The surface this nanobody covers on Prophage Lp2 protein 8, from Loigolactobacillus, is part helix and part loop, with hydrophobic side chains set among polar and charged ones. Every structure and every change in binding described here comes from calculation, not experiment.

The target sequence: MKEDLETVIGYMGHRYKTFDPFVIAEKLNVQVEWQNFGERPIGETKYYPTMNGNKAPIILLNEKVRDRPERYFAMAHELGHVIEHEGLESYYEFNRRNRSKVEVEADTFAAHLLTNLFVEEHDRAANNYQELVWTYGFPKMSSY

The starting nanobody: EVQLVESGGGLVQAGGSLRLSCVASGISIKNKLMAWYRQPPGNERDWVATIIGSLLFYADSVKGRFTVSRDNAKNTLYLQMNSLEPEDTATYYCWDNDLDIWGQGTLVTVSS

A model of the two together, with the target as the first chain:
């Protein structure tokens, strides 16, 4: 099921004409909602049943990051769950190790997608990690 | 319990090389977002390098001299430091983003 990540990202950029995770989610008809979660989580992917018996994803994003760079990493992370982990939400119930793997994969997806988005928006690769932190909220040591 | 343990520090002459290790226990580091930071004497921690899956990022001050890698079989993150300069003197720390945990650090001293 897991394909080469760069291949998946390349296909998405070609098909949707962008690496912007908000635009891609819209084109995939993935519902995105902003909610007040307090401190955590920053985002969440849930599934709801449809009338034909399938499940459809909804991405929930924390309002606290709506106007911050972190909205991009959060959105890309949740989109990673939609793309790579469809139907695995019940799998998370049984142990921390398996959940950790899925979260690592979502972070990796987000990082690759957003480094490509940086190229799309700036016509160059990011020079260093700090540019990605400032632009898209990539993880870094918490100052607070 | 998850732990990160750094090793490989020591005293080295300018122009020399060292390889730091960060051994993880209690969790697999495969593909995880991890980083190296360093704290020069009397200063704050500075970012050195980040690894995310196959993506590698380096601070400008170490680019071309330092290399991050990981060995999944040993569950170990490495920092290969070449062409060391006195300004590289610091305690080096391994950091895991997901759990926001640090190792105890390993001291690197580069003499001129």
């Amino acid at each position: 099921m897991k394909e080469d990540l760069e291949t998946v990202i390349g296909y998405m950029g070609h098909r949707y004409k962008t690496f912007d995770p908000f635009v891609i989610a819209e084109k995939l008809n993935v519902q995105v909602e902003w909610q007040n979660f307090g401190e955590r989580p920053i985002g969440e992917t849930k599934y709801y049943p449809t009338m034909n018996g399938n499940k459809a994803p909804i991405i929930l994003l924390n309002e606290k990051v709506r106007d911050r760079p972190e909205r991009y990493f959060a959105m890309a992370h949740e989109l990673g769950h939609v793309i790579e982990h469809e139907g695995l939400e019940s799998y998370y119930e049984f142990n921390r190790r398996n959940r950790s793997k899925v979260e690592v994969e979502a972070d990796t997806f987000a990082a690759h997608l957003l480094t490509n988005l940086f190229v799309e928006e700036h016509d160059r690769a990011a020079n260093n990690y700090q540019e990605l932190v400032w632009t898209y909220g990539f993880p870094k040591m918490s100052s607070y | 319990e998850v732990q990160l343990v750094e090793s490989g520090g020591g005293l080295v002459q300018a122009g020399g090389s060292l390889r730091l290790s960060c051994v993880a226990s209690g969790i697999s580091i495969k593909n995880k977002l991890m980083a190296w930071y360093r704290q020069p004497p009397g200063n704050e921690r500075d970012w050195v390098a980040t690894i995310i899956g196959s993506l590698l990022f380096y601070a400008d001050s170490v680019k071309g001299r330092f290399t991050v890698s990981r060995d999944n079989a040993k569950n170990t993150l490495y920092l290969q430091m070449n062409s060391l300069e006195p300004e590289d003197t610091a305690t080096y720390y391994c950091w895991d983003n997901d759990l926001d945990i640090w190792g105890q650090g390993t001291l690197v001293t580069v003499s001129s």

Each variant is built on the best design so far. Mutated residues always belong to the binder, and the residues they touch belong to the target.

## Two tyrosines

What happens with Leu33Tyr/Asp98Tyr? In CDR1, Leu33 rests on the target's Pro139, while Asp98 in CDR3 grazes Ser100. The pair is predicted to be deleterious and is dropped. No reliable binding geometry emerges, and neither tyrosine can be blamed alone.

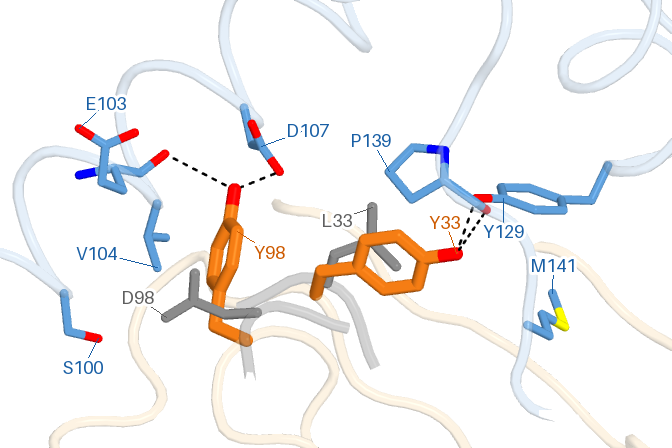
Leu33Tyr/Asp98Tyr near target Ser100 and Pro139, with old side chains in gray, new ones in orange and target residues in blue. Each close-up shows one of several predicted models, with close polar atoms joined by dashes; the discussion ignores those that don't recur across predictions.

## Leucine at 53

Is there room for Gly53Leu in CDR2, where the glycine just brushes the target's Thr108? This variant underperforms in silico and cannot be placed with confidence. The loop may need glycine's small size or backbone freedom.

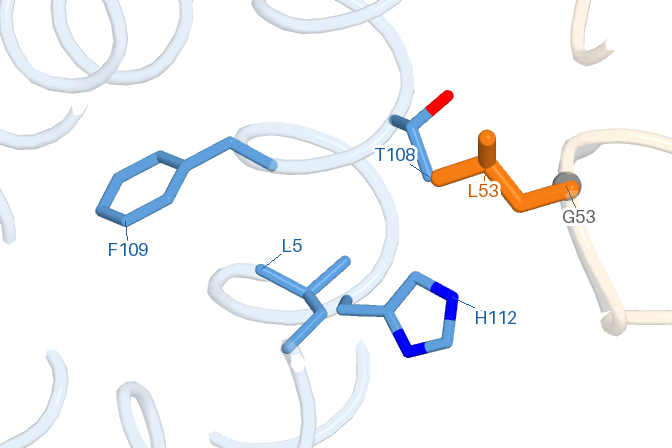
Gly53Leu, laid onto the earlier design's pose, beside target Thr108, Phe109 and His112.

## Alanine and phenylalanine in CDR2

How about Gly53Ala/Leu55Phe? Gly53 lies by Thr108, and Leu55 sits against the target's helical Ala111 and His112. The calculation disfavors the pair and leaves its contacts uncertain. Either enlargement could crowd the helix.

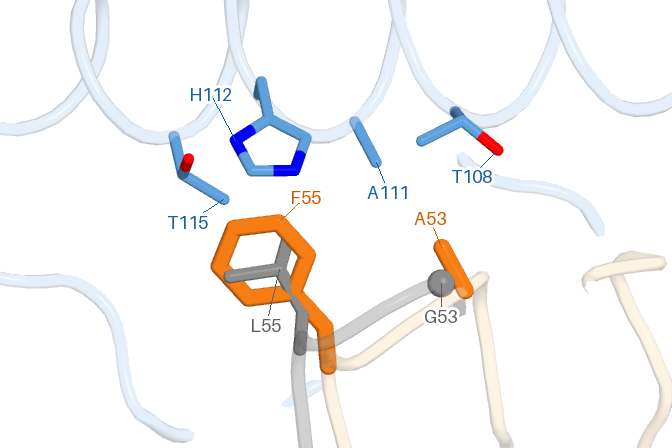
Gly53Ala/Leu55Phe with target Thr108, Ala111, His112 and Thr115.

## Lysine at 31, leucine at 57

What does Asn31Lys/Phe57Leu do? Asn31 in CDR1 skims the target's Val104 and Thr108, while Phe57 in CDR2 nestles among Thr115, Tyr129 and Leu132. The result is a poorer predicted binder, with no trustworthy arrangement on the target. Losing the ring is a plausible cause, but so is adding the charge.

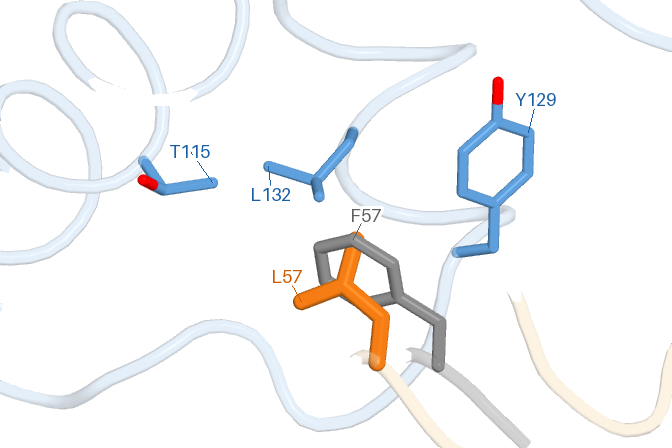
Phe57Leu among target Thr115, Tyr129 and Leu132.

## Serine at 31

Does Asn31Ser matter, given asparagine's faint contact with Val104 and Thr108? It is predicted to be neutral, so the starting design stays. Serine touches the same target residues just as lightly, suggesting that neither polar side chain contributes much.

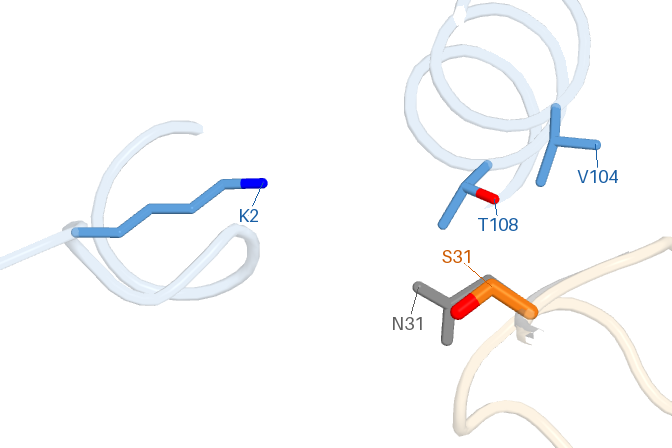
Asn31Ser near target Val104 and Thr108.

## A hydroxyl at 57

What if Phe57Tyr adds a hydroxyl to the ring lying against Thr115, Tyr129 and Leu132? Predicted affinity decreases, and the binder's placement becomes uncertain. This largely hydrophobic patch may offer no partner to repay the cost of stripping water from a hydroxyl.

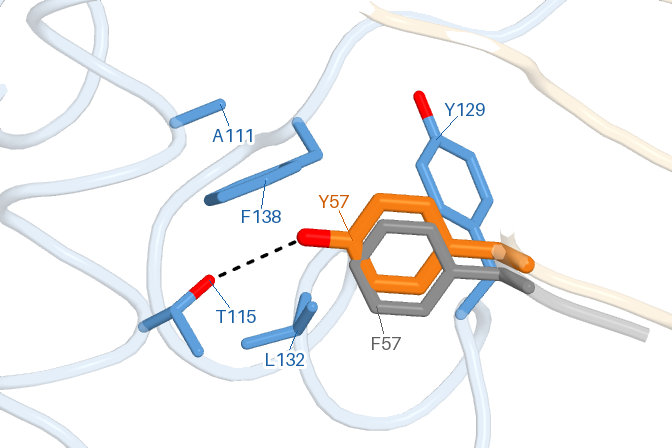
Phe57Tyr with target Thr115, Tyr129, Leu132 and Phe138.

## Threonine at 53

Would the polar side chain of Gly53Thr suit the spot where glycine just reaches Thr108? The mutation is disfavored by the calculation, with no dependable contacts to inspect. Leucine and threonine have now each underperformed alone, which points to limited space or backbone shape more than polarity.

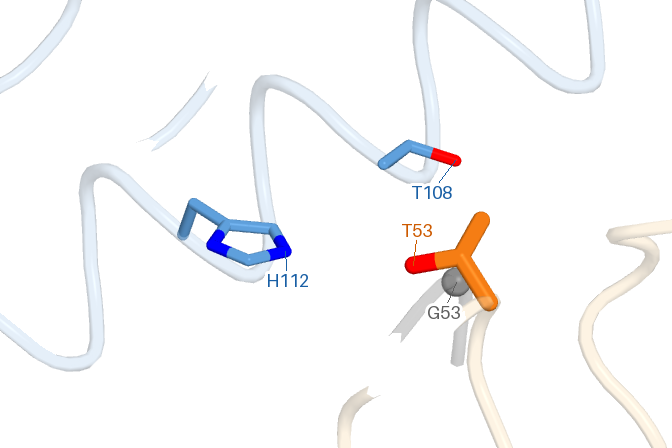
Gly53Thr beside target Thr108 and His112.

## Phenylalanine at 31, lysine at 54

What comes of Asn31Phe/Ser54Lys? Both old residues make only glancing contact, Asn31 with Val104 and Thr108, and CDR2's Ser54 with His112. The variant outperforms the starting design in silico and becomes the best design so far.

Phe31 lies against the target's Met1 and Thr108, and its backbone hydrogen bonds to Thr108. Lys54 forms a salt bridge with Asp4, and its backbone hydrogen bonds to His112.

The whole binder also shifts. Its framework Tyr37 moves a hydrogen bond from the backbone of target Met141 to that of Ser142. Binder Tyr37 and Arg45 lose their packing on Met141, while binder Thr50 gains Met141 and Leu55 gains Thr115. A closer fit to the helix may explain the gain, though the two mutations' shares cannot be separated.

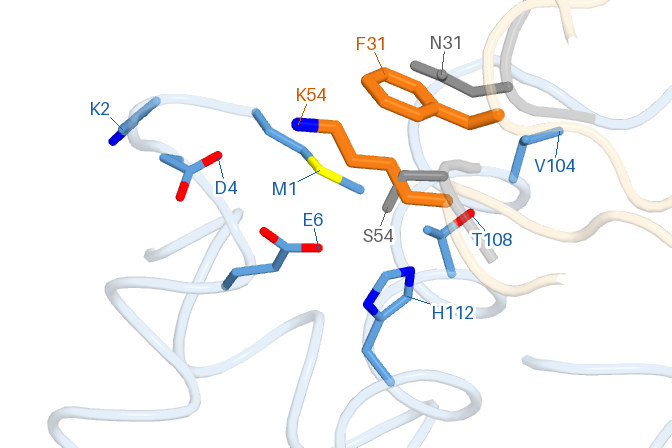
Asn31Phe/Ser54Lys with target Met1, Asp4, Thr108 and His112.

## Leucine at 31

How does Phe31Leu fare, replacing the ring that meets Met1 and Thr108? It gives a better predicted binder and is carried forward. Leu31 keeps the packing and backbone hydrogen bond with Thr108 but lets go of Met1. These contacts do not explain the gain, although leucine may fit beside the helix more easily.

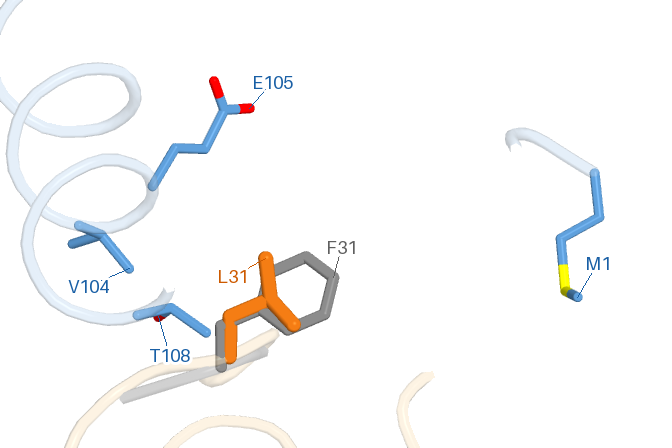
Phe31Leu near target Met1, Val104 and Thr108.

## Tyrosine at 97

What about Asn97Tyr in CDR3, where asparagine now only grazes the target's Pro139 and Lys140? Predicted affinity increases sharply, and the mutation is kept. Tyr97 settles against Pro139. Aromatic faces pair well with proline rings, so turning a marginal contact into a broad one is the likely reason.

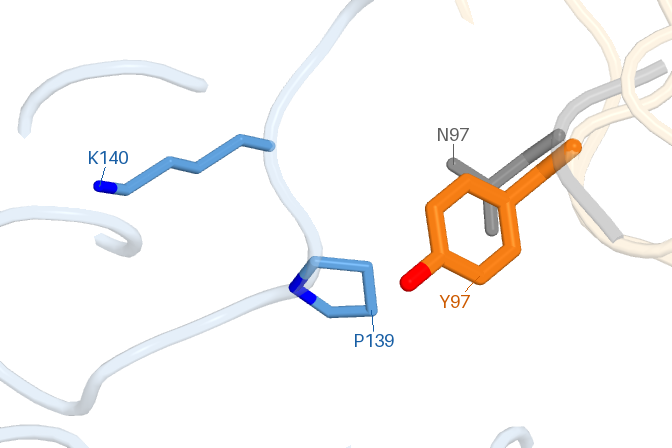
Asn97Tyr beside target Pro139 and Lys140.

## Methionine at 35, isoleucine at 57

How does the interface take Ala35Met/Phe57Ile? Ala35 in CDR1 lightly touches the target's Met141, and Phe57 now rests on Asn128, Tyr129 and Leu132. The pair is predicted to be strongly deleterious and is discarded. No convincing complex emerges. Methionine may be too bulky, or isoleucine may be a poor substitute for a flat ring.

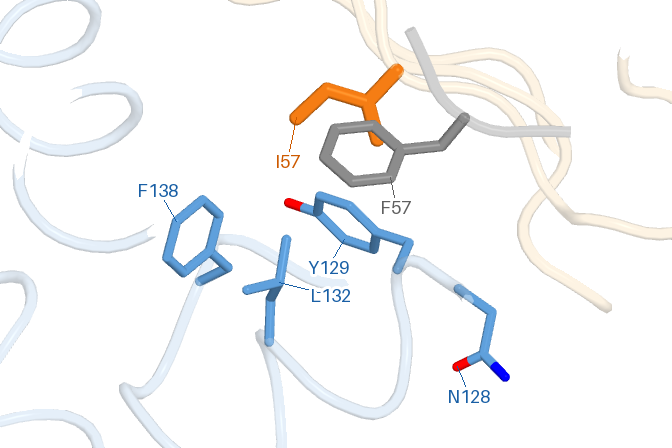
Phe57Ile with target Asn128, Tyr129 and Leu132.

## Valine at 52

What is the effect of Ile52Val, which trims a CDR2 side chain lying on the target's Thr108 and Ala111? It underperforms the best design so far in silico. Val52 retains Ala111 but loses Thr108, suggesting that reach matters here.

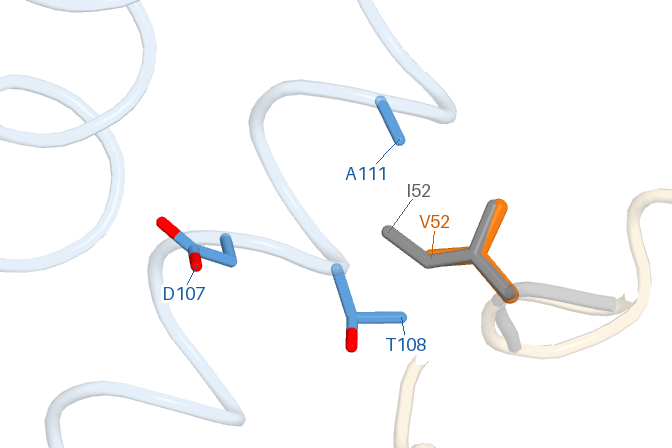
Ile52Val near target Asp107, Thr108 and Ala111.

## Phenylalanine at 52, glycine at 54

And Ile52Phe/Lys54Gly? Ile52 contacts Thr108 and Ala111, while Lys54 supplies the salt bridge to Asp4 and a backbone hydrogen bond to His112. The calculation favors this variant, and both mutations are kept.

Phe52 reaches the target's Phe73, Asp107, Ala111, Phe138 and Pro139, spanning helix and loop. Gly54 gives up the salt bridge but preserves the hydrogen bond, which needs no side chain. Filling a partly aromatic pocket plausibly helps, though glycine's flexibility could contribute too.

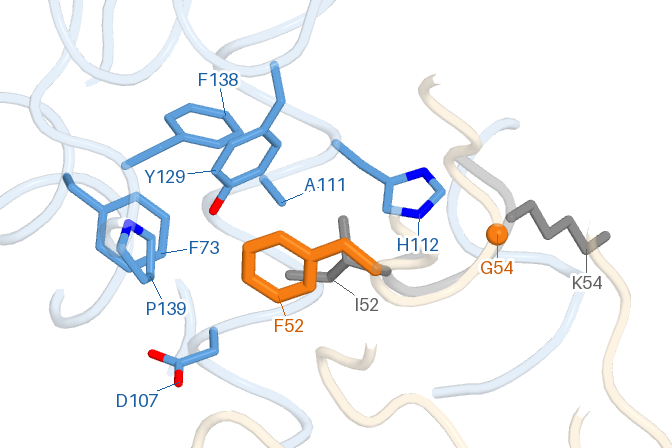
Ile52Phe/Lys54Gly with target Phe73, Ala111, His112, Phe138 and Pro139.

## Replacing two leucines

What follows from Leu33Glu/Leu55Ala? Leu33 covers the target's Pro139 and Met141, and Leu55 covers Ala111, His112 and Thr115. This is a far poorer predicted binder, with no well-defined placement, and it is set aside. Putting a charge on a nonpolar loop and removing packing from the helix could each be costly.

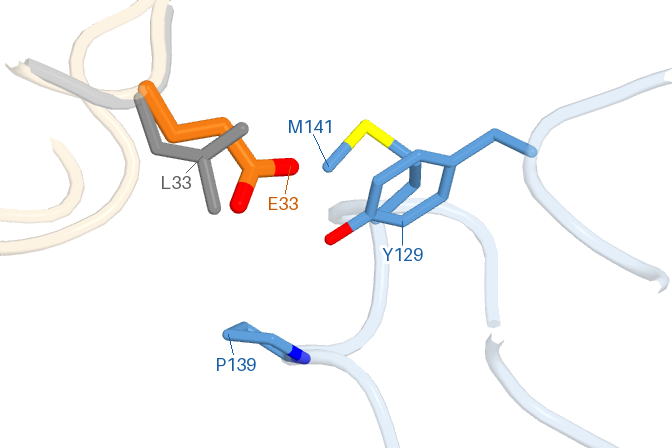
Leu33Glu, laid onto the earlier design's pose, near target Tyr129, Pro139 and Met141.

## Two serines

What does Thr50Ser/Tyr58Ser change in CDR2? Thr50 sits against the target's Tyr129 and Met141, while Tyr58 skims Asn128. Predicted affinity decreases, so neither is kept. Ser50 retains only a faint touch on Met141, and Ser58 has no consistent partner. Lost packing at 50 is a reasonable explanation, but the tyrosine may also matter.

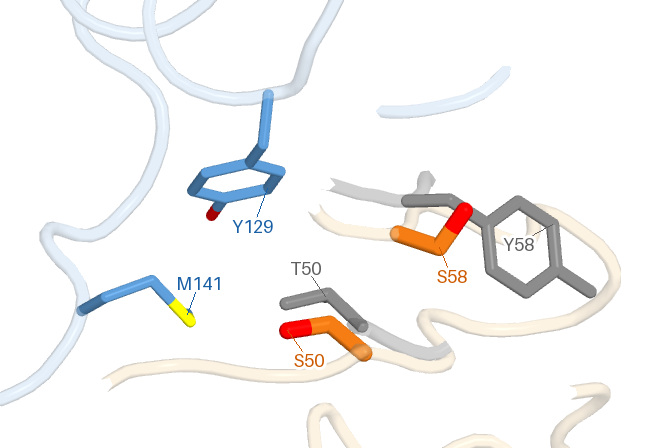
Thr50Ser/Tyr58Ser with target Tyr129 and Met141.

## What this target wants

The overall best design carries Asn31Leu/Ile52Phe/Ser54Gly/Asn97Tyr. It is a far better predicted binder than the start, and its interface is modelled with confidence.

Its sequence: EVQLVESGGGLVQAGGSLRLSCVASGISIKLKLMAWYRQPPGNERDWVATIFGGLLFYADSVKGRFTVSRDNAKNTLYLQMNSLEPEDTATYYCWDYDLDIWGQGTLVTVSS

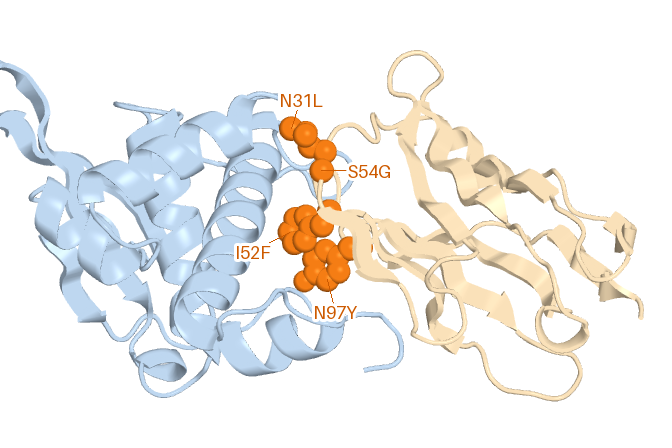
The final complex, with the target in pale blue, the binder in pale orange and side chains that differ from the start as orange spheres.

The predictions favor hydrophobic and aromatic packing around the target's Pro139. Tyrosine at binder position 97 has the clearest support, joined by Leu33 and by Phe52, which was tested only together with Gly54. Along the helix, the favored design has leucines at 31 and 55, with backbone hydrogen bonds from 31 and 54 to target Thr108 and His112.

Around target Tyr129 and Met141, the binder keeps Thr50, Phe57, Trp47 and Trp95. Its Tyr37 and Trp102 meet target Ser142, and its Lys63 hydrogen bonds to the backbone of target Asn127. Of these binder residues, only Thr50 and Phe57 were varied.

The calculations argue against a side chain at 53, a shorter one at 52, or a hydroxyl on Phe57. Less directly, the paired mutations discourage a charge at 33, smaller residues at 50 or 55, and losing the ring at 57.